# Tuning a nanobody against a streptococcal thioredoxin family protein

The target, a thioredoxin family protein from Streptococcus uberis: MTQKKIKELISQNNNNIIYIGRRSCPYCQQFITTLEPSILKTQAKIYYLNTEEKDKELFDFADKYQIKEIPQLLVFRENEIVEKYDRSTNQEGLIDFLKKYN

The starting binder, a 124-residue nanobody: QVQLVESGGGLVQAGGSLTLSCVASGRTVSDFTMGWFRQAPGKEREFVAAILVLSGITNYADSVKGRFTISRDDAKNTVYLQMNSLKPEETAVYYCAARDASSLKGGVNGFEYWGQGTQVTVSS

In silico complex, binder last:
Amino acid sequence: MTQKKIKELISQNNNNIIYIGRRSCPYCQQFITTLEPSILKTQAKIYYLNTEEKDKELFDFADKYQIKEIPQLLVFRENEIVEKYDRSTNQEGLIDFLKKYN
Amino acid sequence: QVQLVESGGGLVQAGGSLTLSCVASGRTVSDFTMGWFRQAPGKEREFVAAILVLSGITNYADSVKGRFTISRDDAKNTVYLQMNSLKPEETAVYYCAARDASSLKGGVNGFEYWGQGTQVTVSS
């Protein structure tokens, strides 16, 4: 997903769920085994920000929103983080989070 | 753009097996959630199976669980549907489909790219 598309999505006056991660990250690999089945169960709409190829715009985005670790699952509205998913919860907690913002 | 071409359809007796192939070109199958759908005459197209883009986890329609297997071979840029214990009601045109990883949609909708389909006919 391009930085132009990200800026468009996060600025909207509706909630948008953004998954931030990359395939080469072991923690991301573990998280997606729960995330993708939960997306299917909830029919949630989530946008993927792939961090595999790092550039200045990705770095500036991460710095602006103080994203220091991946994976992250964040809800944006009007350029603000509304909520950050707490990865210490189980799949039921993830499903509840996705339903809340679906 | 990605182009998808199905093959392996044909006539098979009830209880038999068939393997469908979907060869992709233009982009790699690992960039997509890949799926199989089918459409019987006079019916709406229905979901059969998918392999998820990020996890590689497979998802099946209840009617085919335990009998069908979706798999992916990235080196050949090909997705397969192994169909075992086929039933006459599974007679349909089978379609390969792809959904881009940029949107992780929570359903069997939003597939953007479609093959032309391959006919599967299961005789009693």

The site spans a helical stretch of the target (Ile32 to Lys41), a loop (Gln43 to Ile46) and the strand after it (Tyr47 and Tyr48), with Tyr19 and Arg23 nearby. The nanobody's CDR2 sits against the helix, its CDR3 runs along the loop and strand, and its CDR1 reaches Arg23. Residues are numbered sequentially along each chain, without an antibody numbering scheme.

All structures and binding outcomes here come from computation, not measurement. Each design is built on the best design so far and compared with it.

## Design 1: S30D and L52K

With S30D and L52K, predicted affinity decreases sharply. Originally, the backbone of Ser30 in CDR1 hydrogen bonds to the target's Arg23, and Leu52 in CDR2 rests against the target's Glu36. The new charges look complementary to those partners, yet no reliable binding pose emerges, and either change could be responsible.

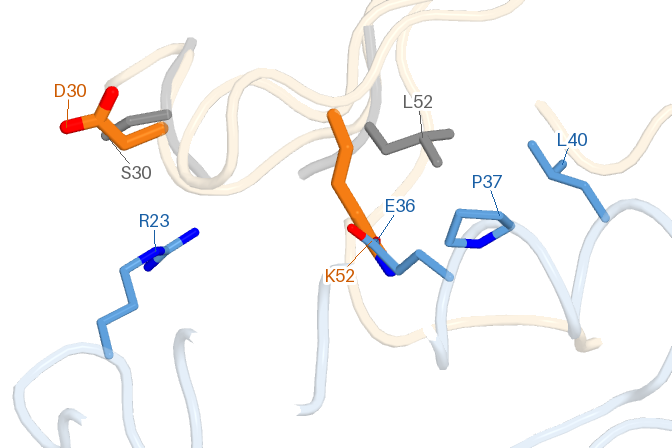
S30D and L52K laid onto the earlier pose near the target's Arg23, Glu36, Pro37 and Leu40, with old side chains gray, new ones orange and target residues blue. Throughout, dashed lines are the polar contacts of just the one model drawn; some don't hold up in repeat predictions, and the text doesn't count them.

## Design 2: F32Y and K105R

Together, F32Y and K105R leave predicted affinity about the same, and neither is kept. The binder's CDR1 position 32 has no lasting target contact as Phe or Tyr. In CDR3, Arg105 lies against the target's Lys45 as Lys105 did, with their positive charges now close.

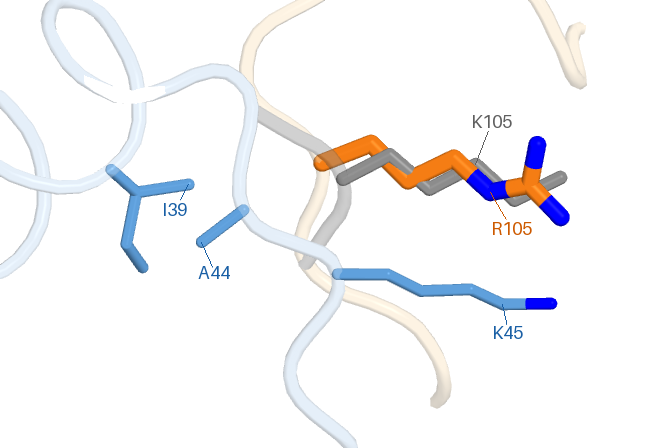
K105R beside the target's Ile39, Ala44 and Lys45.

## Design 3: A101L and S103D

The CDR3 pair A101L and S103D is predicted to be harmful. Both original residues only graze the target, as does Leu101. Asp103 forms a salt bridge with the target's Lys5, but the pose shifts, breaking the backbone hydrogen bonds from the binder's Ser102 and Leu104 to the target's Tyr48 and Ile46. The new contacts apparently cannot make up for that pairing.

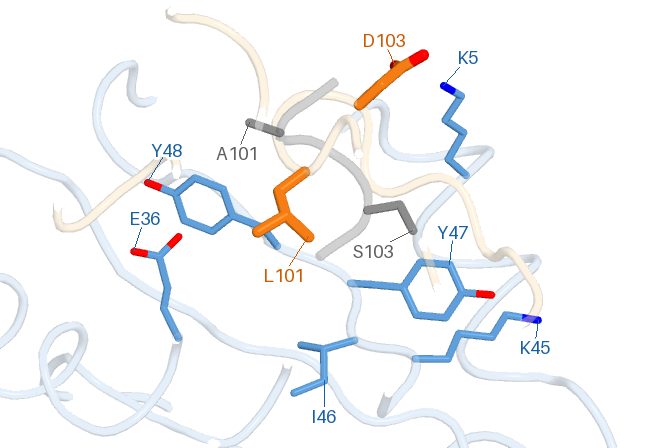
A101L and S103D with the target's Lys5, Glu36 and Lys45 through Tyr48.

## Design 4: L52K

With L52K alone, the nanobody is predicted to bind far more weakly. No dependable pose remains, so this change is enough to account for design 1. The binder's Leu52 touches Glu36, but the target's nonpolar Pro37 and Leu40 are also close. Burying a charge there probably costs more than a salt bridge could repay.

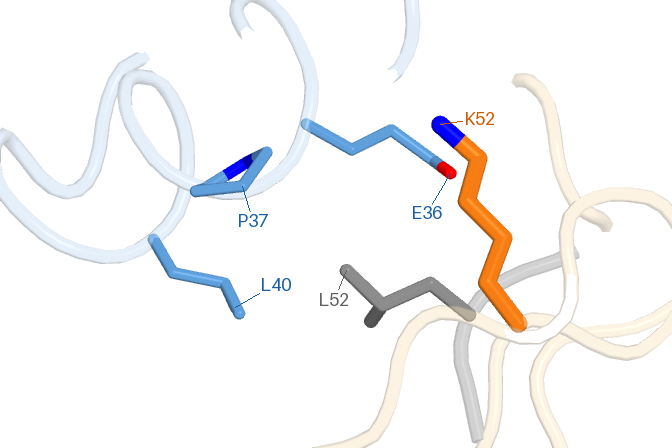
L52K laid onto the earlier pose, near the target's Glu36, Pro37 and Leu40.

## Design 5: L104S

L104S is predicted to be very harmful. Leu104 in CDR3 nestles among the target's Ile39, Ile46 and Tyr48 while its backbone pairs with Ile46. With serine, the complex has no convincing pose. Serine could form the same backbone bond, so the likely loss is the hydrophobic side chain anchoring the loop.

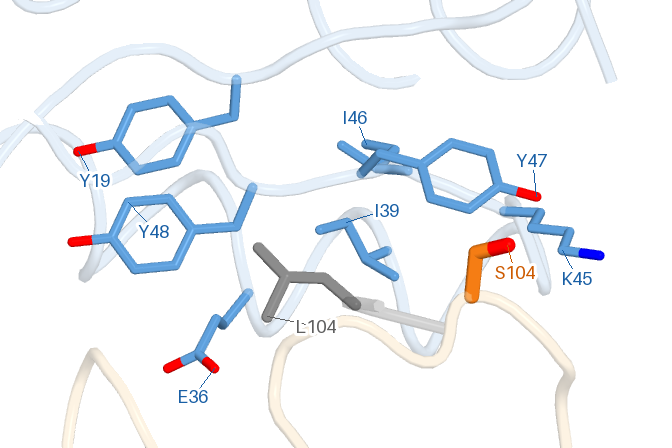
L104S laid onto the earlier pose, among the target's Tyr19, Glu36, Ile39 and Lys45 through Tyr48.

## Design 6: K105R

With K105R alone, predicted affinity increases, making this the best design so far. The binder's Arg105 keeps the contact with the target's Lys45 despite their like charges. Arginine's flat, charge-spreading tip may suit that surface, though the contacts do not establish why. In hindsight, F32Y seems to have masked this gain in design 2.

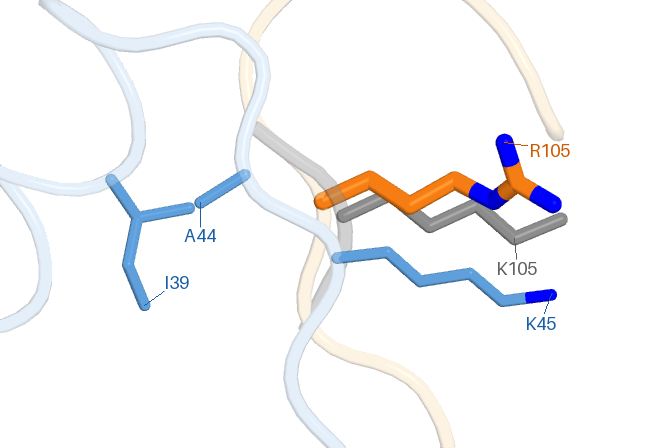
K105R with the target's Ile39, Ala44 and Lys45.

## Design 7: I57A and G107E

Combining I57A and G107E is predicted to weaken binding greatly. Ile57 in CDR2 covers the target's Thr33 and Pro37, whereas alanine only brushes Glu36 and Leu40. In CDR3, Gly107 skims the target's Leu40, and glutamate finds no stable partner. The pose moves, and the binder's Asn59 leaves Leu40. Lost helix contact is a plausible cause, but so is the loss of glycine's flexibility.

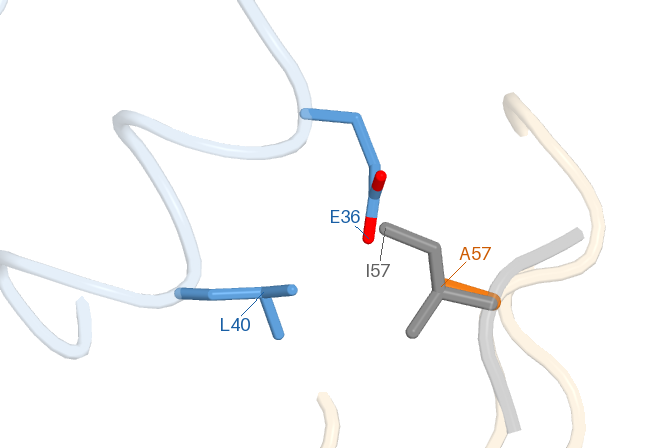
I57A near the target's Glu36 and Leu40, with the old binder laid onto the new pose.

## Design 8: N59Y and S103T

The nanobody carrying N59Y and S103T is predicted to bind more tightly, and both changes join K105R. Tyr59 in CDR2 meets the target's Leu40 as asparagine did, but offers that nonpolar side chain a broad ring. In CDR3, Ser103 lay against the target's Tyr47, while Thr103 leans on Lys45. The gain, which belongs to the pair, comes despite a lost backbone bond between the binder's Gly106 and the target's Ala44.

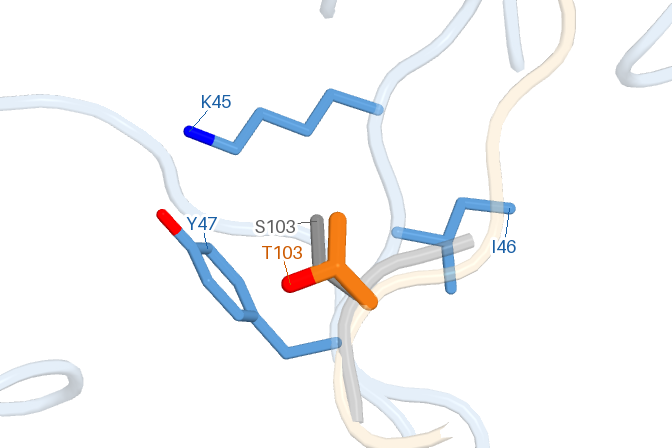
S103T beside the target's Lys45, Ile46 and Tyr47.

## Design 9: L52H

L52H causes a steep decrease in predicted affinity. Where the binder's Leu52 sat against the target's Glu36, histidine yields no trustworthy pose. Its polar ring, like lysine's charge, seems a poor substitute for a nonpolar side chain.

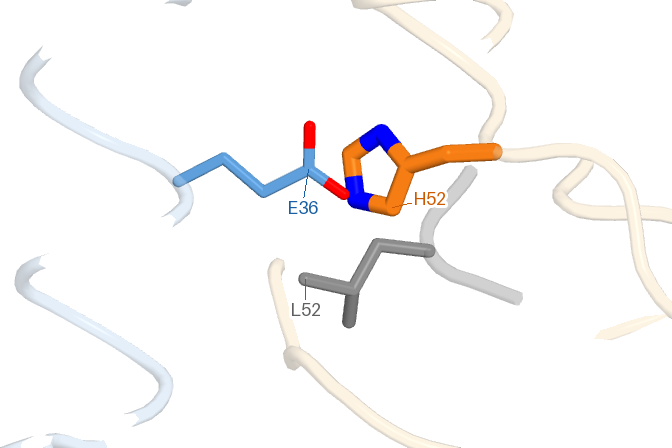
L52H next to the target's Glu36.

## Design 10: F32Y and Y59N

Adding F32Y while reverting Y59N is predicted to be harmful. The binder's position 32 still makes no sustained contact, and Asn59 touches the target's Leu40 with a smaller, more polar side chain than tyrosine. This fits a preference for the ring, although F32Y may share the blame.

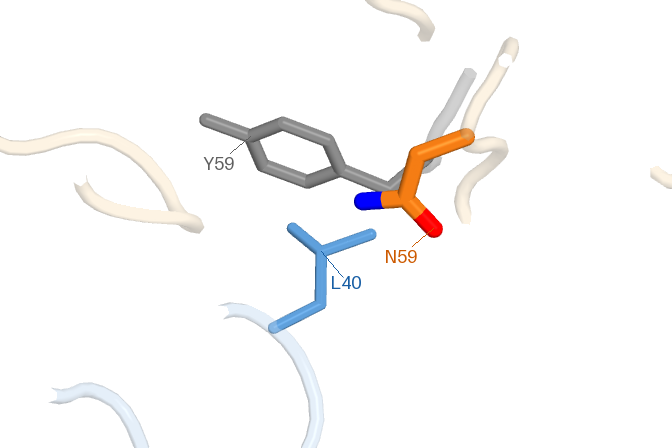
Y59N beside the target's Leu40.

## Design 11: L52Y and A101G

Predicted affinity decreases with L52Y and A101G. The binder's Tyr52 keeps leucine's contact with the target's Glu36 and also reaches Leu40, while Gly101 grazes the target's Tyr48 just as alanine did. The contacts do not explain the decline. The ring may fit awkwardly, or glycine may loosen CDR3.

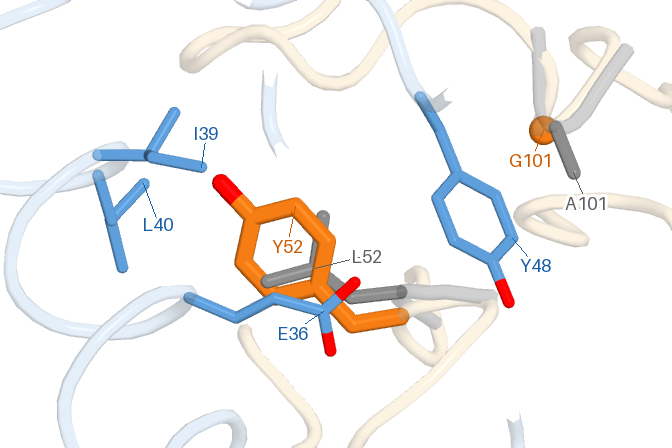
L52Y and A101G with the target's Glu36, Ile39, Leu40 and Tyr48.

## Design 12: Y59G

With Y59G, the binder is predicted to hold on far more weakly. Removing its Tyr59 side chain ends the contact with the target's Leu40, and regaining the backbone bond from its Gly106 to the target's Ala44 does not compensate. This isolated change suggests that covering Leu40 matters, though glycine could also make the binder less rigid.

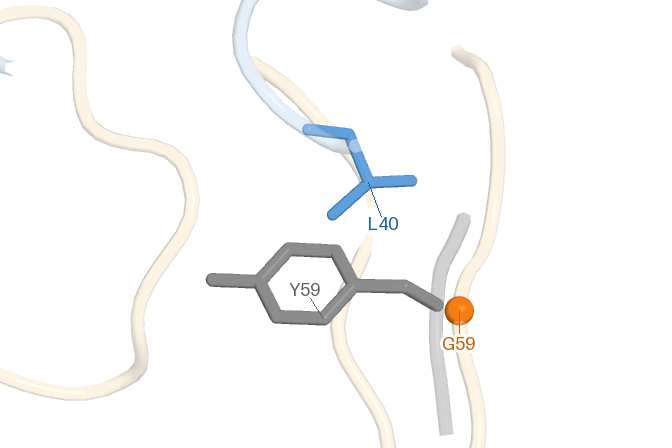
Y59G near the target's Leu40.

## Design 13: S102W and R105D

The CDR3 changes S102W and R105D are predicted to be severely harmful. Beforehand, Ser102 pairs its backbone with the target's Tyr48, and Arg105 rests on the target's Lys45. Afterward, no credible pose is found. Aspartate might be expected to attract Lys45, but it is short, and tryptophan may crowd the strand. Their effects cannot be separated.

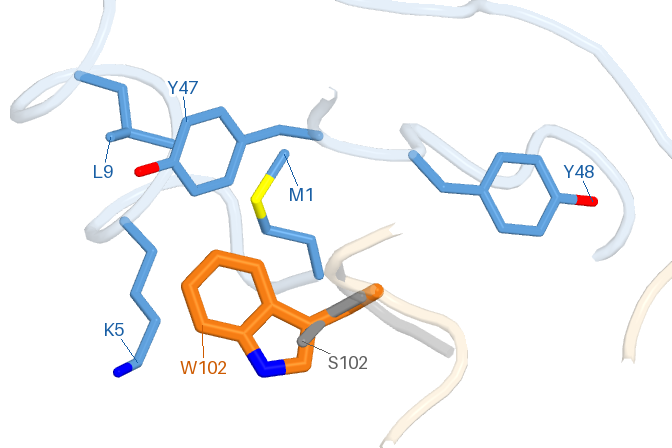
S102W among the target's Met1, Lys5, Leu9, Tyr47 and Tyr48.

## Design 14: L52F and L104V

L52F with L104V brings a large decrease in predicted affinity. The binder's Phe52 extends leucine's reach from the target's Glu36 to Pro37 and Leu40. Val104, however, touches the target's Lys45, giving up leucine's hold on Ile39 and Tyr48 and its backbone bond to Ile46. The pose shifts too. Valine may be too short for this anchor, although the ring at 52 could also displace the binder.

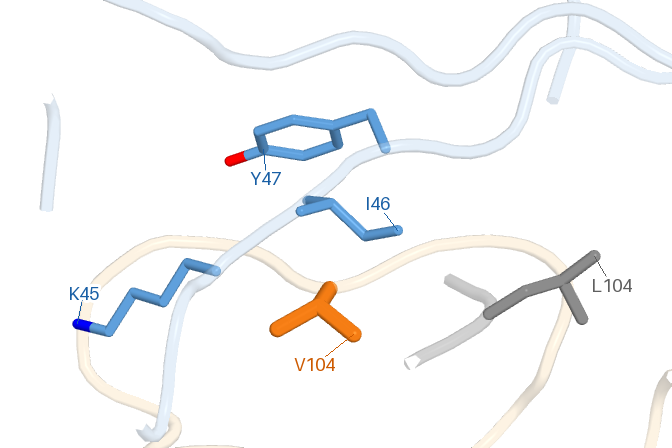
L104V near the target's Lys45, Ile46 and Tyr47, with the old binder laid onto the new pose.

## Design 15: R99Q and N109K

R99Q and N109K are predicted to be helpful, and both are carried forward. Neither CDR3 position holds a steady target contact before or after, so the effect is presumably indirect, perhaps through loop shape. The binder's Leu52 now reaches the target's Pro37 and Leu40, and the backbone of its Val53 bonds to Glu36. Other contacts fade, including that between the binder's Leu104 and the target's Tyr48.

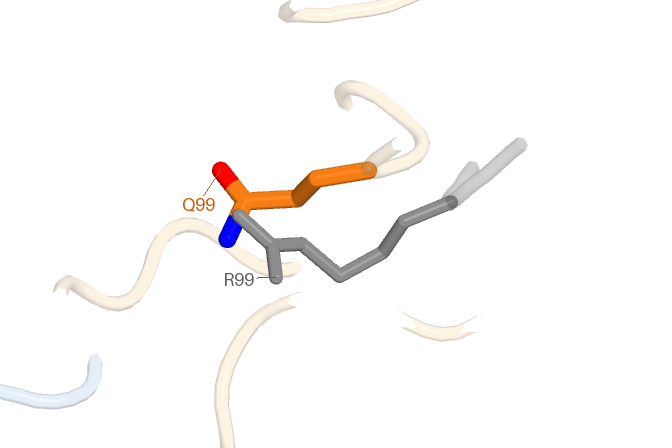
R99Q, with no target residue close enough to be drawn.

## Design 16: V53A and I57V

Trimming CDR2 with V53A and I57V is predicted to make binding much weaker. Ala53 retains valine's backbone hydrogen bonds to the target's Arg23 and Glu36, but Val57 loses isoleucine's contact with the target's Thr33. The binder's Leu52 and Tyr59 also let go of the target's Pro37 and Lys41, respectively. The smaller side chains probably loosen the fit along the helix, though neither is tested alone.

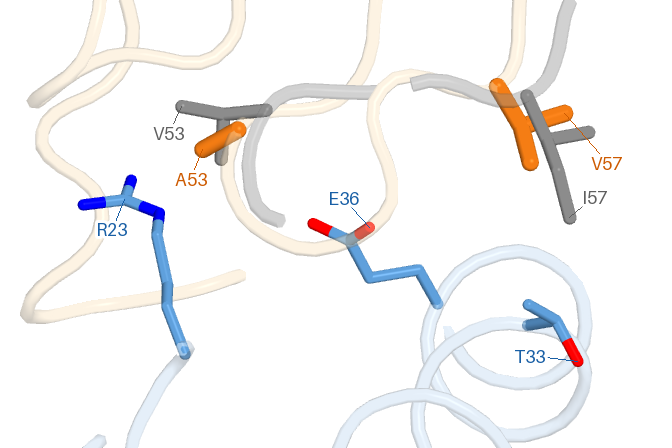
V53A and I57V with the target's Arg23, Thr33 and Glu36.

## Design 17: R105G and G107E

With R105G and G107E in CDR3, predicted affinity decreases. Gly105 removes the like-charge pairing with the target's Lys45, but also most of the contact. Glu107 lies against the target's Gln43 and hydrogen bonds to it, where glycine made only glancing contact. That gain seems insufficient to offset losing arginine's bulk or glycine's flexibility at 107.

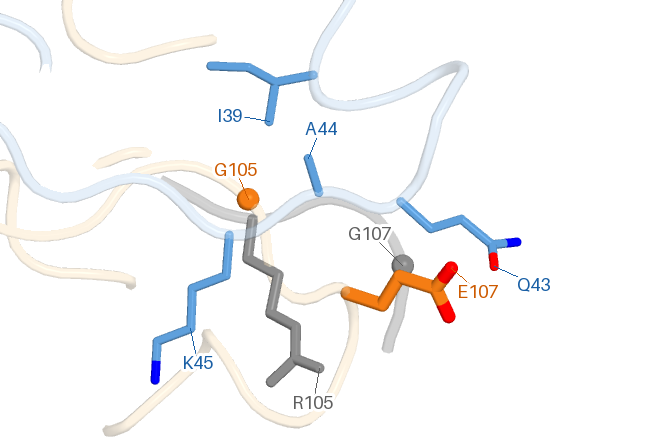
R105G and G107E beside the target's Ile39, Gln43, Ala44 and Lys45.

## The best design overall

Design 15 finishes on top, carrying N59Y, R99Q, S103T, K105R and N109K. It is predicted to bind far more tightly than the starting nanobody, and its interface is modelled with confidence.

Its sequence: QVQLVESGGGLVQAGGSLTLSCVASGRTVSDFTMGWFRQAPGKEREFVAAILVLSGITYYADSVKGRFTISRDDAKNTVYLQMNSLKPEETAVYYCAAQDASTLRGGVKGFEYWGQGTQVTVSS

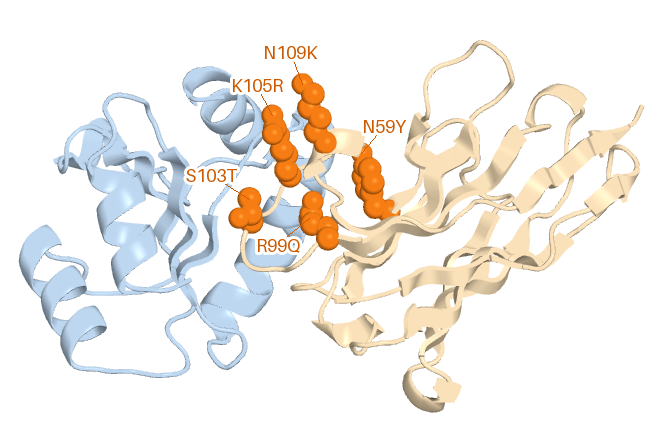
The final complex, with the target pale blue, the binder pale orange and side chains that differ from the start as orange spheres.

## What this target wants from a binder

Along the target's helix, the predictions favor well-fitted, largely nonpolar side chains from CDR2: leucine at 52 over Glu36, Pro37 and Leu40, isoleucine at 57 against Thr33, and tyrosine at 59 over Pro37, Leu40 and Lys41. The binder's Leu54 nestles against the target's Tyr19, Ile32 and Tyr48 and, with its neighbors Val53 and Ser55, hydrogen bonds to Glu36. Positions 54 and 55 are never varied, so their preferences remain untested.

Along the target's loop and strand, the predictions favor keeping the backbone of the binder's Ser102 and Leu104 paired with Tyr48 and Ile46, with leucine at 104 reaching Ile39. Arginine is preferred to lysine at 105, even beside the target's Lys45. Thr103, Gln99 and Lys109 belong to the favored binder too, though each is supported only as part of a pair.

The predictions argue most clearly against lysine or histidine at binder position 52, serine at 104 and glycine at 59. Less certainly, they disfavor large rings at 52, shorter side chains at 57 and added acidic residues in CDR3. Throughout, they favor preserving hydrophobic fit and backbone pairing over matching a nearby charge.